# Variants of a minibinder against tubulin-specific chaperone A

The target was tubulin-specific chaperone A from Pancrustacea: MADPRIKQLRIKTGILKRTYKEKISYEKEAEQIQEKIRKMQEEGQEVYYIKKQDQLLQETQNVIPDTQKRLNAAYHDLKTLVETETELEEAEEYLAAKAVIEESASHITA

The starting design was an 88-residue helical minibinder: SEEEAKEAQKELMQALNKILDTTDDEEIAAHALRIKKIVAKLALREAGLTREMLKKLEGAKSMDEILEIAKKYEELLLEALEAIEAAQ

The predicted pose of the binder on its target:
């Protein structure tokens, strides 16, 4: 099957799914570092070591805004395709696209 | 310098984003994603490997070369990160 719309669905679904997982991964990493810092402070570890963890936290957090921008764009790009190509609604690629859209929707900020 | 490392990280992140935004090869995507996580944690502490990988990617002429570069540099960058974390 050489339908270019099916290929577009597959590609854009992959982009959204991977970008969504990427943002979740960065947020989870940042949470883990924050918790490690809290434990280090409670244990009275030296400021030097806590400061090193804070630098790692800031670097992890620095990539989240761009990842969010990419996620928002991937979401709207796929959503537009799904809303336009309703004649494909029974295709497996279309159903997969809707599933990823539904999964990622609560993480879209623009 | 710290400024050079920051710029190298930014450029490599952009190159990896471009790969992720254009590939349907799951193996390349998996390597690229893991490399982005490693590089985010390496940040200002490793500019040499980051810039070396960027140069290799700029010279790559096929997806096979990109995959080979990604496999090699994921291993090297992970080893560098583990060494830095062990020293802390």
């Amino acid at each position: 099957m050489a339908d270019p719309r099916i290929k577009q669905l597959r590609i854009k679904t992959g982009i959204l799914k991977r970008t969504y997982k990427e943002k979740i991964s960065y947020e989870k990493e940042a949470e883990q570092i924050q918790e490690k810092i809290r434990k280090m402070q409670e244990e009275g570890q030296e400021v030097y070591y806590i400061k090193k963890q804070d630098q790692l936290l800031q670097e992890t957090q620095n990539v989240i805004p761009d990842t969010q921008k990419r996620l928002n764009a991937a979401y709207h790009d796929l959503k537009t395709l799904v809303e336009t190509e309703t004649e494909l609604e029974e295709a497996e690629e279309y159903l997969a696209a809707k599933a990823v859209i539904e999964e990622s929707a609560s993480h879209i900020t623009a | 310098s710290e400024e050079e490392a920051k710029e190298a990280q930014k450029e490599l992140m952009q190159a990896l984003n471009k790969i992720l935004d254009t590939t349907d090869d799951e193996e390349i995507a998996a390597h690229a994603l893991r490399i982005k996580k490693i590089v985010a944690k390496l940040a200002l502490r490793e500019a040499g490997l980051t810039r070396e990988m960027l140069k290799k990617l700029e010279g790559a002429k096929s997806m096979d070369e990109i995959l080979e570069i990604a496999k090699k540099y994921e291993e090297l960058l992970l080893e560098a990160l583990e060494a830095i974390e062990a020293a802390q």

The site was a helical surface of the target on which charged residues (R18, E22, E29, E59, D66 and R70) lay beside hydrophobic ones (I11, I15, Y26, L56 and V63). In the starting complex, the binder's first helix brought N17 and D21 up to target R70, while its second helix ran past target R18 and E22 toward V63 and L56.

All structures and binding outcomes here were computed by a structure prediction model, and none was measured. Each variant was built on, and compared with, the best design so far, called the template.

## 1. D24→G

Changing D24→G, in the loop between the binder's first two helices, gave a variant that ranked far higher than the start. The aspartate had made no lasting contact, and the glycine only grazed target I11. Elsewhere, binder D21 settled against target R70, while binder K36, K41 and A43 lost their packing on target E22, E29 and E59, respectively. These contacts hardly explain so large a gain, though glycine may have let the loop turn more comfortably. This variant became the template.

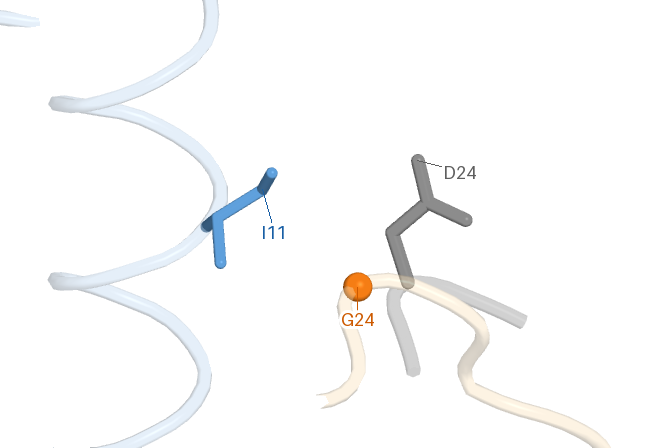
D24→G beside target I11, with the old side chain in gray, the new one in orange and the target's residues in blue. The close-ups each come from a single predicted structure, whose polar contacts are dashed; some don't hold up in repeat predictions, and the text doesn't count them.

## 2. D21→W

With D21→W in the first helix, the design was expected to be a much weaker binder. The aspartate had rested against target R70 and formed a salt bridge with it, whereas the tryptophan lay on target I15, A73 and A74. The added hydrophobic contact was apparently a poor trade for a polar partner to the arginine.

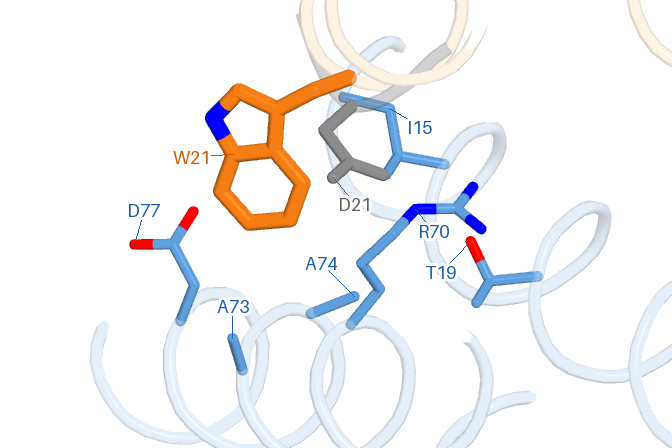
D21→W among target I15, T19, R70, A73, A74 and D77.

## 3. A40→R/A43→G

The pair A40→R/A43→G ranked higher. Neither alanine had a persistent contact in the template. From the second helix, the new arginine lay against target Y26 and formed a salt bridge with target E29, while the glycine in the following loop made no regular contact. The arginine offered the more visible explanation, but the two changes were not separated. Both were carried forward.

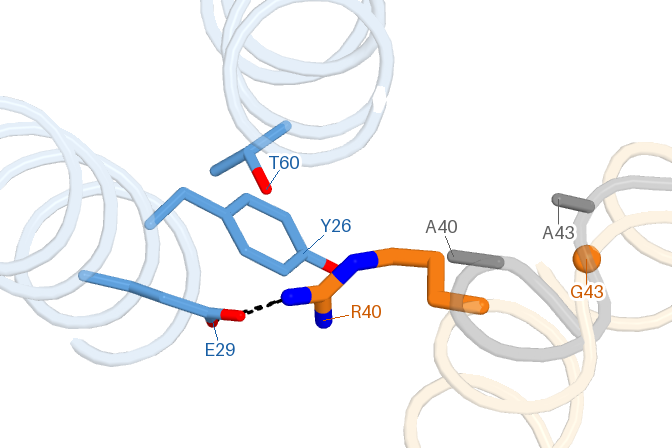
A40→R/A43→G with target Y26, E29 and T60.

## 4. N17→D/L33→H

Combining N17→D/L33→H lowered the ranking. On the first helix, N17 had hydrogen-bonded to target D66 and R70. Aspartate stayed against R70 and made a salt bridge, but placed a negative charge near target E22 and D66. On the second helix, histidine leaned on target E22 as leucine had, and binder R40 gained a hydrogen bond to target T60. Charge repulsion was a plausible cost, although the histidine could have contributed.

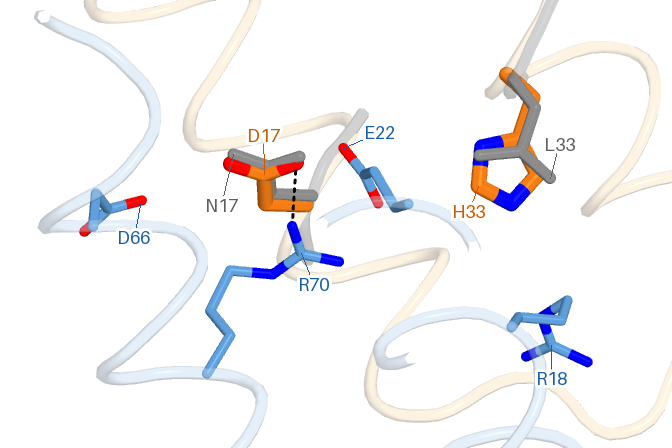
N17→D/L33→H with target R18, E22, D66 and R70.

## 5. N17→Y

The N17→Y variant ranked far below the template. Tyrosine still lay against target R70, but the hydrogen bonds to target D66 and R70 were gone. Binder R40 also came off target Y26, and binder K36 no longer sat near R70. A small amide, able both to donate and to accept hydrogen bonds, probably suited this neighbouring acid and base better than a bulky ring did.

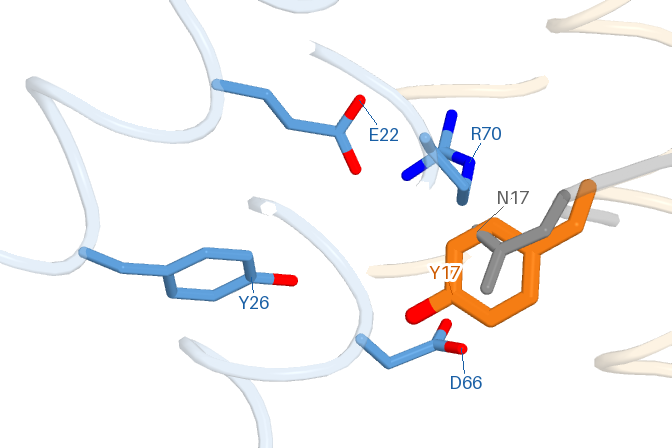
N17→Y near target E22, Y26, D66 and R70.

## 6. L20→I/R40→K

A much weaker binder was predicted for L20→I/R40→K. The binder shifted on the target, and neither new residue held a contact. Position 20 lost its backbone hydrogen bond to target R18, and position 40 lost its hold on target Y26 and E29. Both changes look conservative, but isoleucine branches close to the backbone and lysine lacks arginine's flat guanidinium group, so either could have mattered.

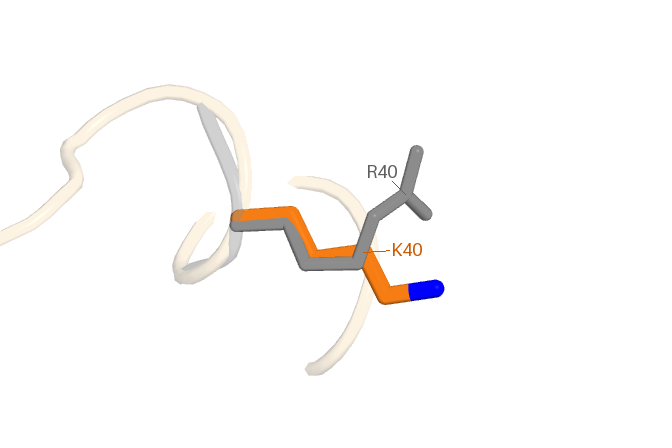
R40→K, with the old binder superimposed on the new pose and no target residue near enough to draw.

## 7. L20→A/D21→E

The double change L20→A/D21→E ranked far lower. In the template, these binder residues had supplied the backbone hydrogen bond to target R18 and the salt bridge to target R70. The variant could not be placed reliably on the target, so there were no new contacts to interpret. Glutamate keeps the charge but carries it one methylene farther out, and this variant alone could not separate that from the loss of leucine.

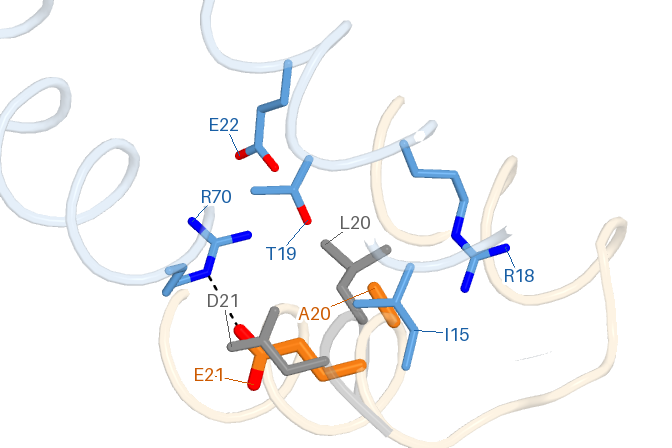
L20→A/D21→E with target I15, R18, T19, E22 and R70.

## 8. T22→I

At the end of the first helix, T22→I left the ranking essentially unchanged. Isoleucine, like threonine, only brushed target I11 and I15, presumably too lightly for its greater hydrophobicity to count. Binder R40 picked up a hydrogen bond to target T60 without evident benefit, and the template kept T22.

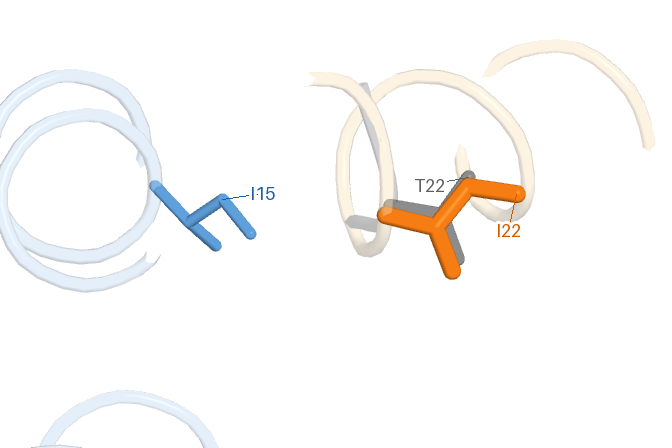
T22→I next to target I15.

## 9. L67→Y

The L67→Y variant ranked level with the template and was not taken forward. This position lay on the binder's fourth helix, where neither leucine nor tyrosine engaged the target, consistent with a change that the interface did not feel.

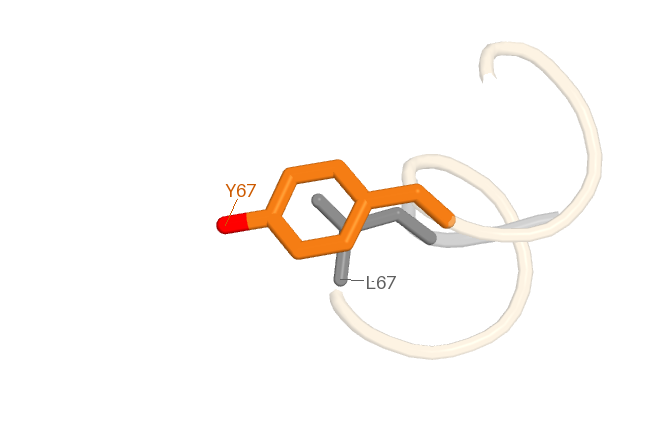
L67→Y, with no target residue close enough to appear.

## 10. T23→Y

Introducing T23→Y into the loop after the first helix dropped the design far down the ranking. The backbone hydrogen bond from this position to target R18 survived, and binder L33 even gained contact with R18, so the contacts do not account for the loss. The loop may have had difficulty accommodating a large ring.

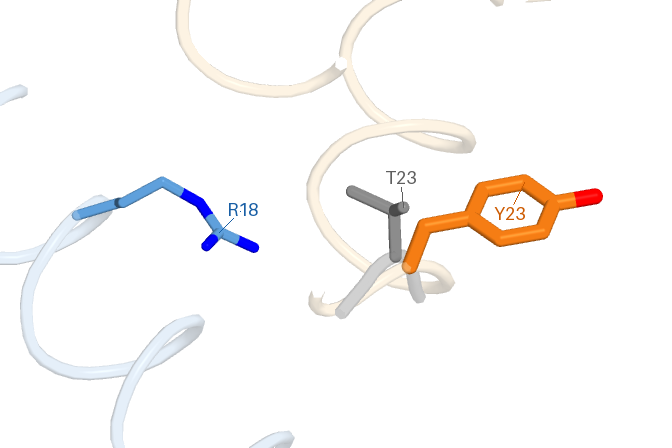
T23→Y beside target R18.

## 11. D21→L

D21→L was expected to make a far weaker binder. Leucine gave up the salt bridge and only skimmed target I15 and R70, although binder L20 now rested against R70. Leucine branches much as aspartate does, so the result suggested that this position needed polarity, and that bulk had not been tryptophan's only problem.

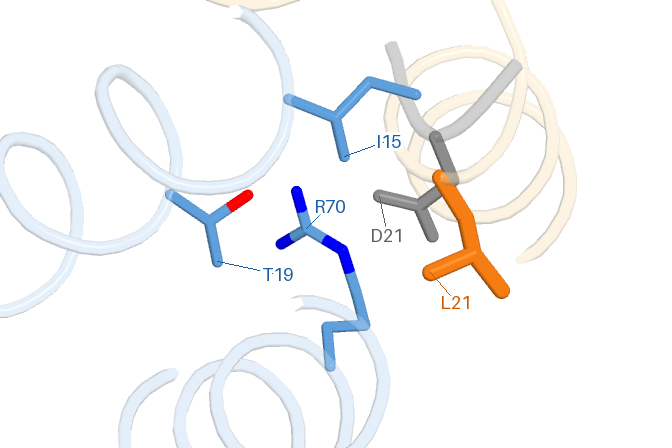
D21→L with target I15, T19 and R70.

## 12. L33→A

Trimming the side chain with L33→A made no real difference to the ranking, and L33 stayed in the template. Alanine lost the leucine's contact with target E22, while binder R40 gained a hydrogen bond to target T60. A leucine lying against a glutamate had probably contributed little.

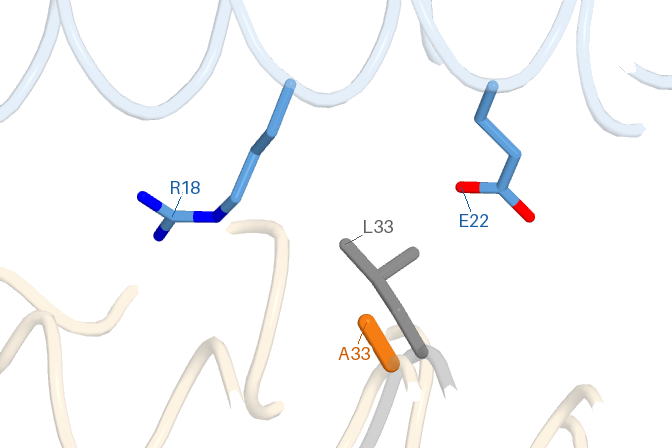
L33→A facing target R18 and E22.

## 13. L33→Y

The larger replacement L33→Y also ranked about even with the template and was not kept. Tyrosine preserved the contact with target E22 and added a hydrogen bond to target S25, which may have done little more than replace one to water. This tolerance of both small and large side chains cast more suspicion on N17→D in variant 4, although histidine was never tried alone.

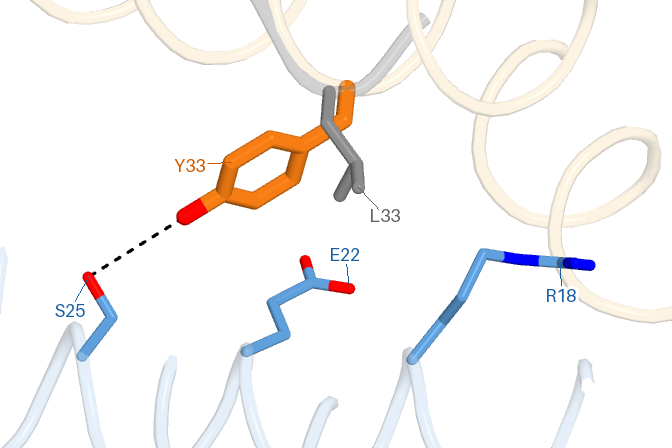
L33→Y with target R18, E22 and S25.

## 14. R40→I

With R40→I, the design was expected to be a stronger binder. Isoleucine gave up the arginine's salt bridge to target E29, but kept the contact with target Y26 and also nestled against target E59 and V63. Binder K37 gained a hydrogen bond to target S25. A ring, a valine and the aliphatic stem of a glutamate make a largely nonpolar surface, which isoleucine probably filled better than a small alanine or a long, charged arginine. This became the template.

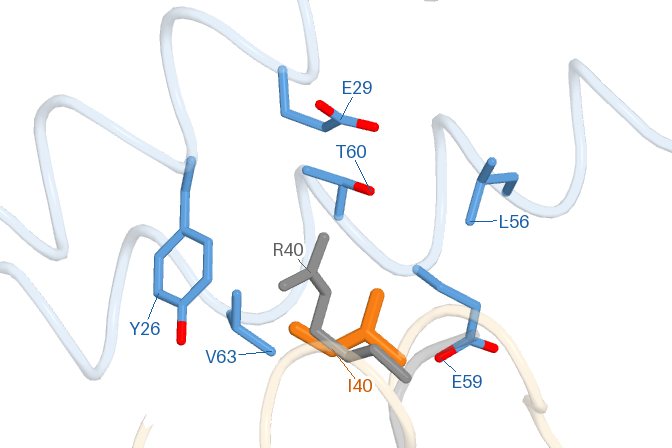
R40→I among target Y26, E29, L56, E59, T60 and V63.

## 15. Q9→G

Q9→G, in the first helix, ranked much lower. The glutamine had made only glancing contact with target E59, which glycine lost, while binder K37 gained a salt bridge to target E29. So small a difference at the interface hardly explains the fall. Glycine's flexibility, perhaps useful in the loop at position 24, may have destabilized the helix here.

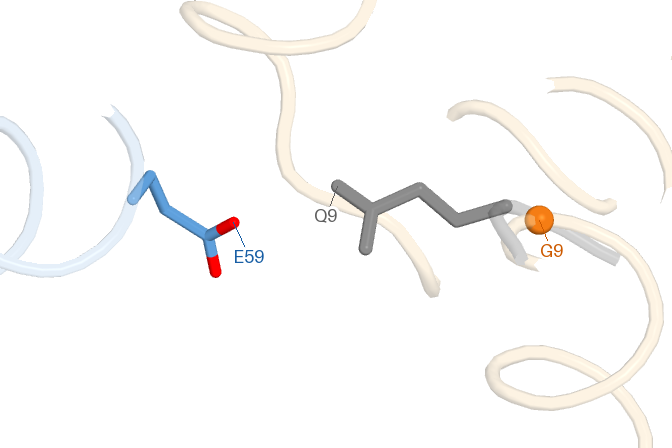
Q9→G near target E59.

## 16. D21→N

The ranking held steady with D21→N, and the template retained D21. Asparagine stayed against target R70 and replaced the salt bridge with a hydrogen bond, while binder K41 lost contact with target L56. The negative charge therefore seemed dispensable, provided that a short polar side chain still offered the arginine an oxygen.

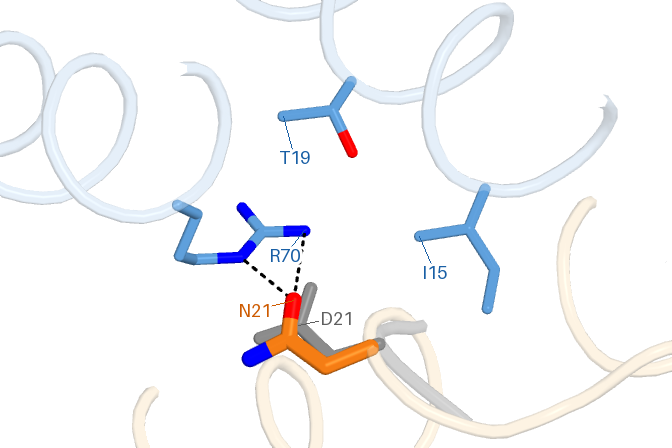
D21→N with target I15, T19 and R70.

## 17. D21→H/I40→L

Together, D21→H/I40→L gave a far lower ranking. Histidine lay against target R70 and A74, with no hydrogen bond to replace the lost salt bridge. Leucine touched target Y26, E59 and V63 just as isoleucine had, though binder K41 came away from target L56. The earlier results at position 21 made histidine the likelier cause, but leucine was not tested separately.

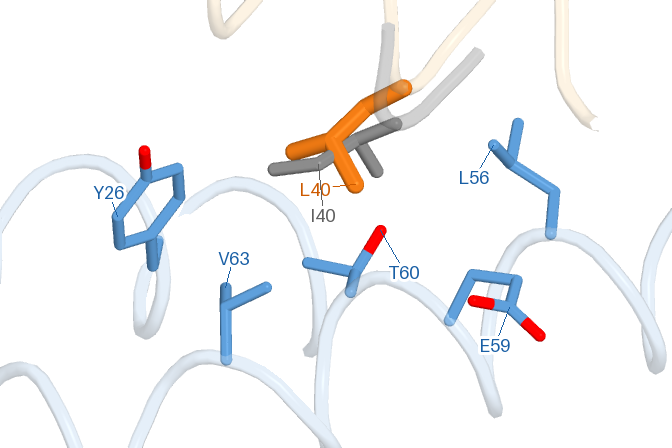
I40→L among target Y26, L56, E59, T60 and V63.

## 18. L20→A

On its own, L20→A was expected to bind about as well as the template, which kept L20. The hydrogen bond to target R18 persisted, as it came from the backbone, and binder K37 gained a salt bridge to target E29. This pointed toward D21→E, or the combination, as the trouble in variant 7, although the template had since changed at position 40.

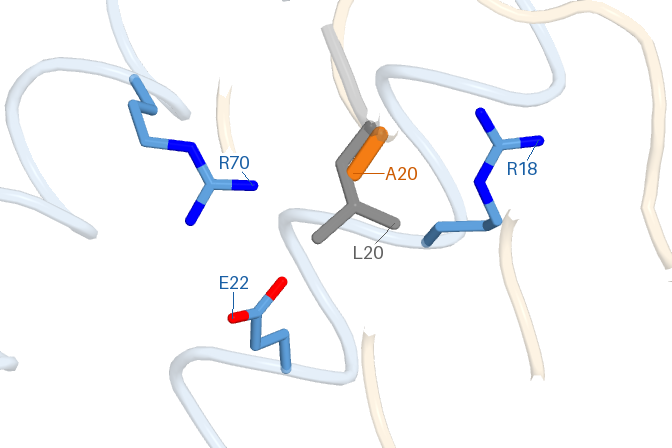
L20→A with target R18, E22 and R70.

## The best design and what the target wants

Variant 14 was the best overall, ranking far above the start with a confidently predicted interface. It differed from the start by D24→G/A40→I/A43→G.

Its sequence was: SEEEAKEAQKELMQALNKILDTTGDEEIAAHALRIKKIVIKLGLREAGLTREMLKKLEGAKSMDEILEIAKKYEELLLEALEAIEAAQ

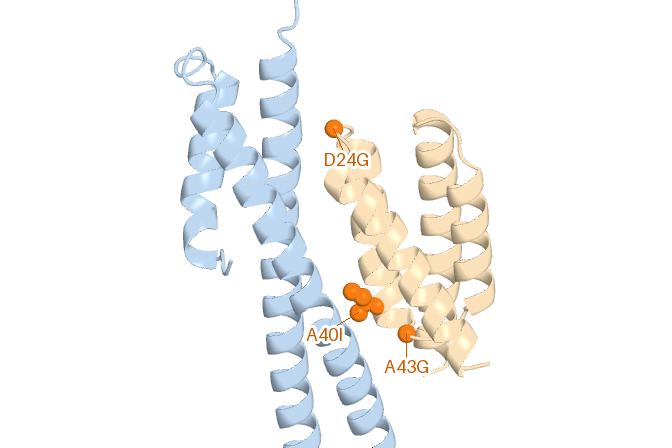
The whole final complex, with the target in pale blue, the binder in pale orange and the side chains that differ from the start as orange spheres.

The predictions favored short polar side chains facing target D66 and R70: asparagine at binder position 17, and aspartate or asparagine at 21. Against target Y26, E59 and V63, they favored a compact hydrophobic residue at binder position 40, where isoleucine did best. Glycine was strongly preferred at loop position 24, while the glycine at 43 was never assessed alone.

Target R18 was held by the backbone of binder L20 and T23, a salt bridge from binder E26 and packing from binder A29. Farther along the second helix, binder K36, K37 and K41 met target E22, S25 and L56, respectively, though these lysines were never varied. Binder positions 22, 33 and 67 tolerated the single changes tried, and position 20 accepted alanine.

The predictions argued against hydrophobic or bulky residues at binder position 21, tyrosine at 17 or 23, and glycine within the helix at 9. Less certainly, because they came in paired changes, they also disfavored aspartate at 17 and glutamate or histidine at 21, and the L20→I/R40→K pair fared badly without either change being singled out.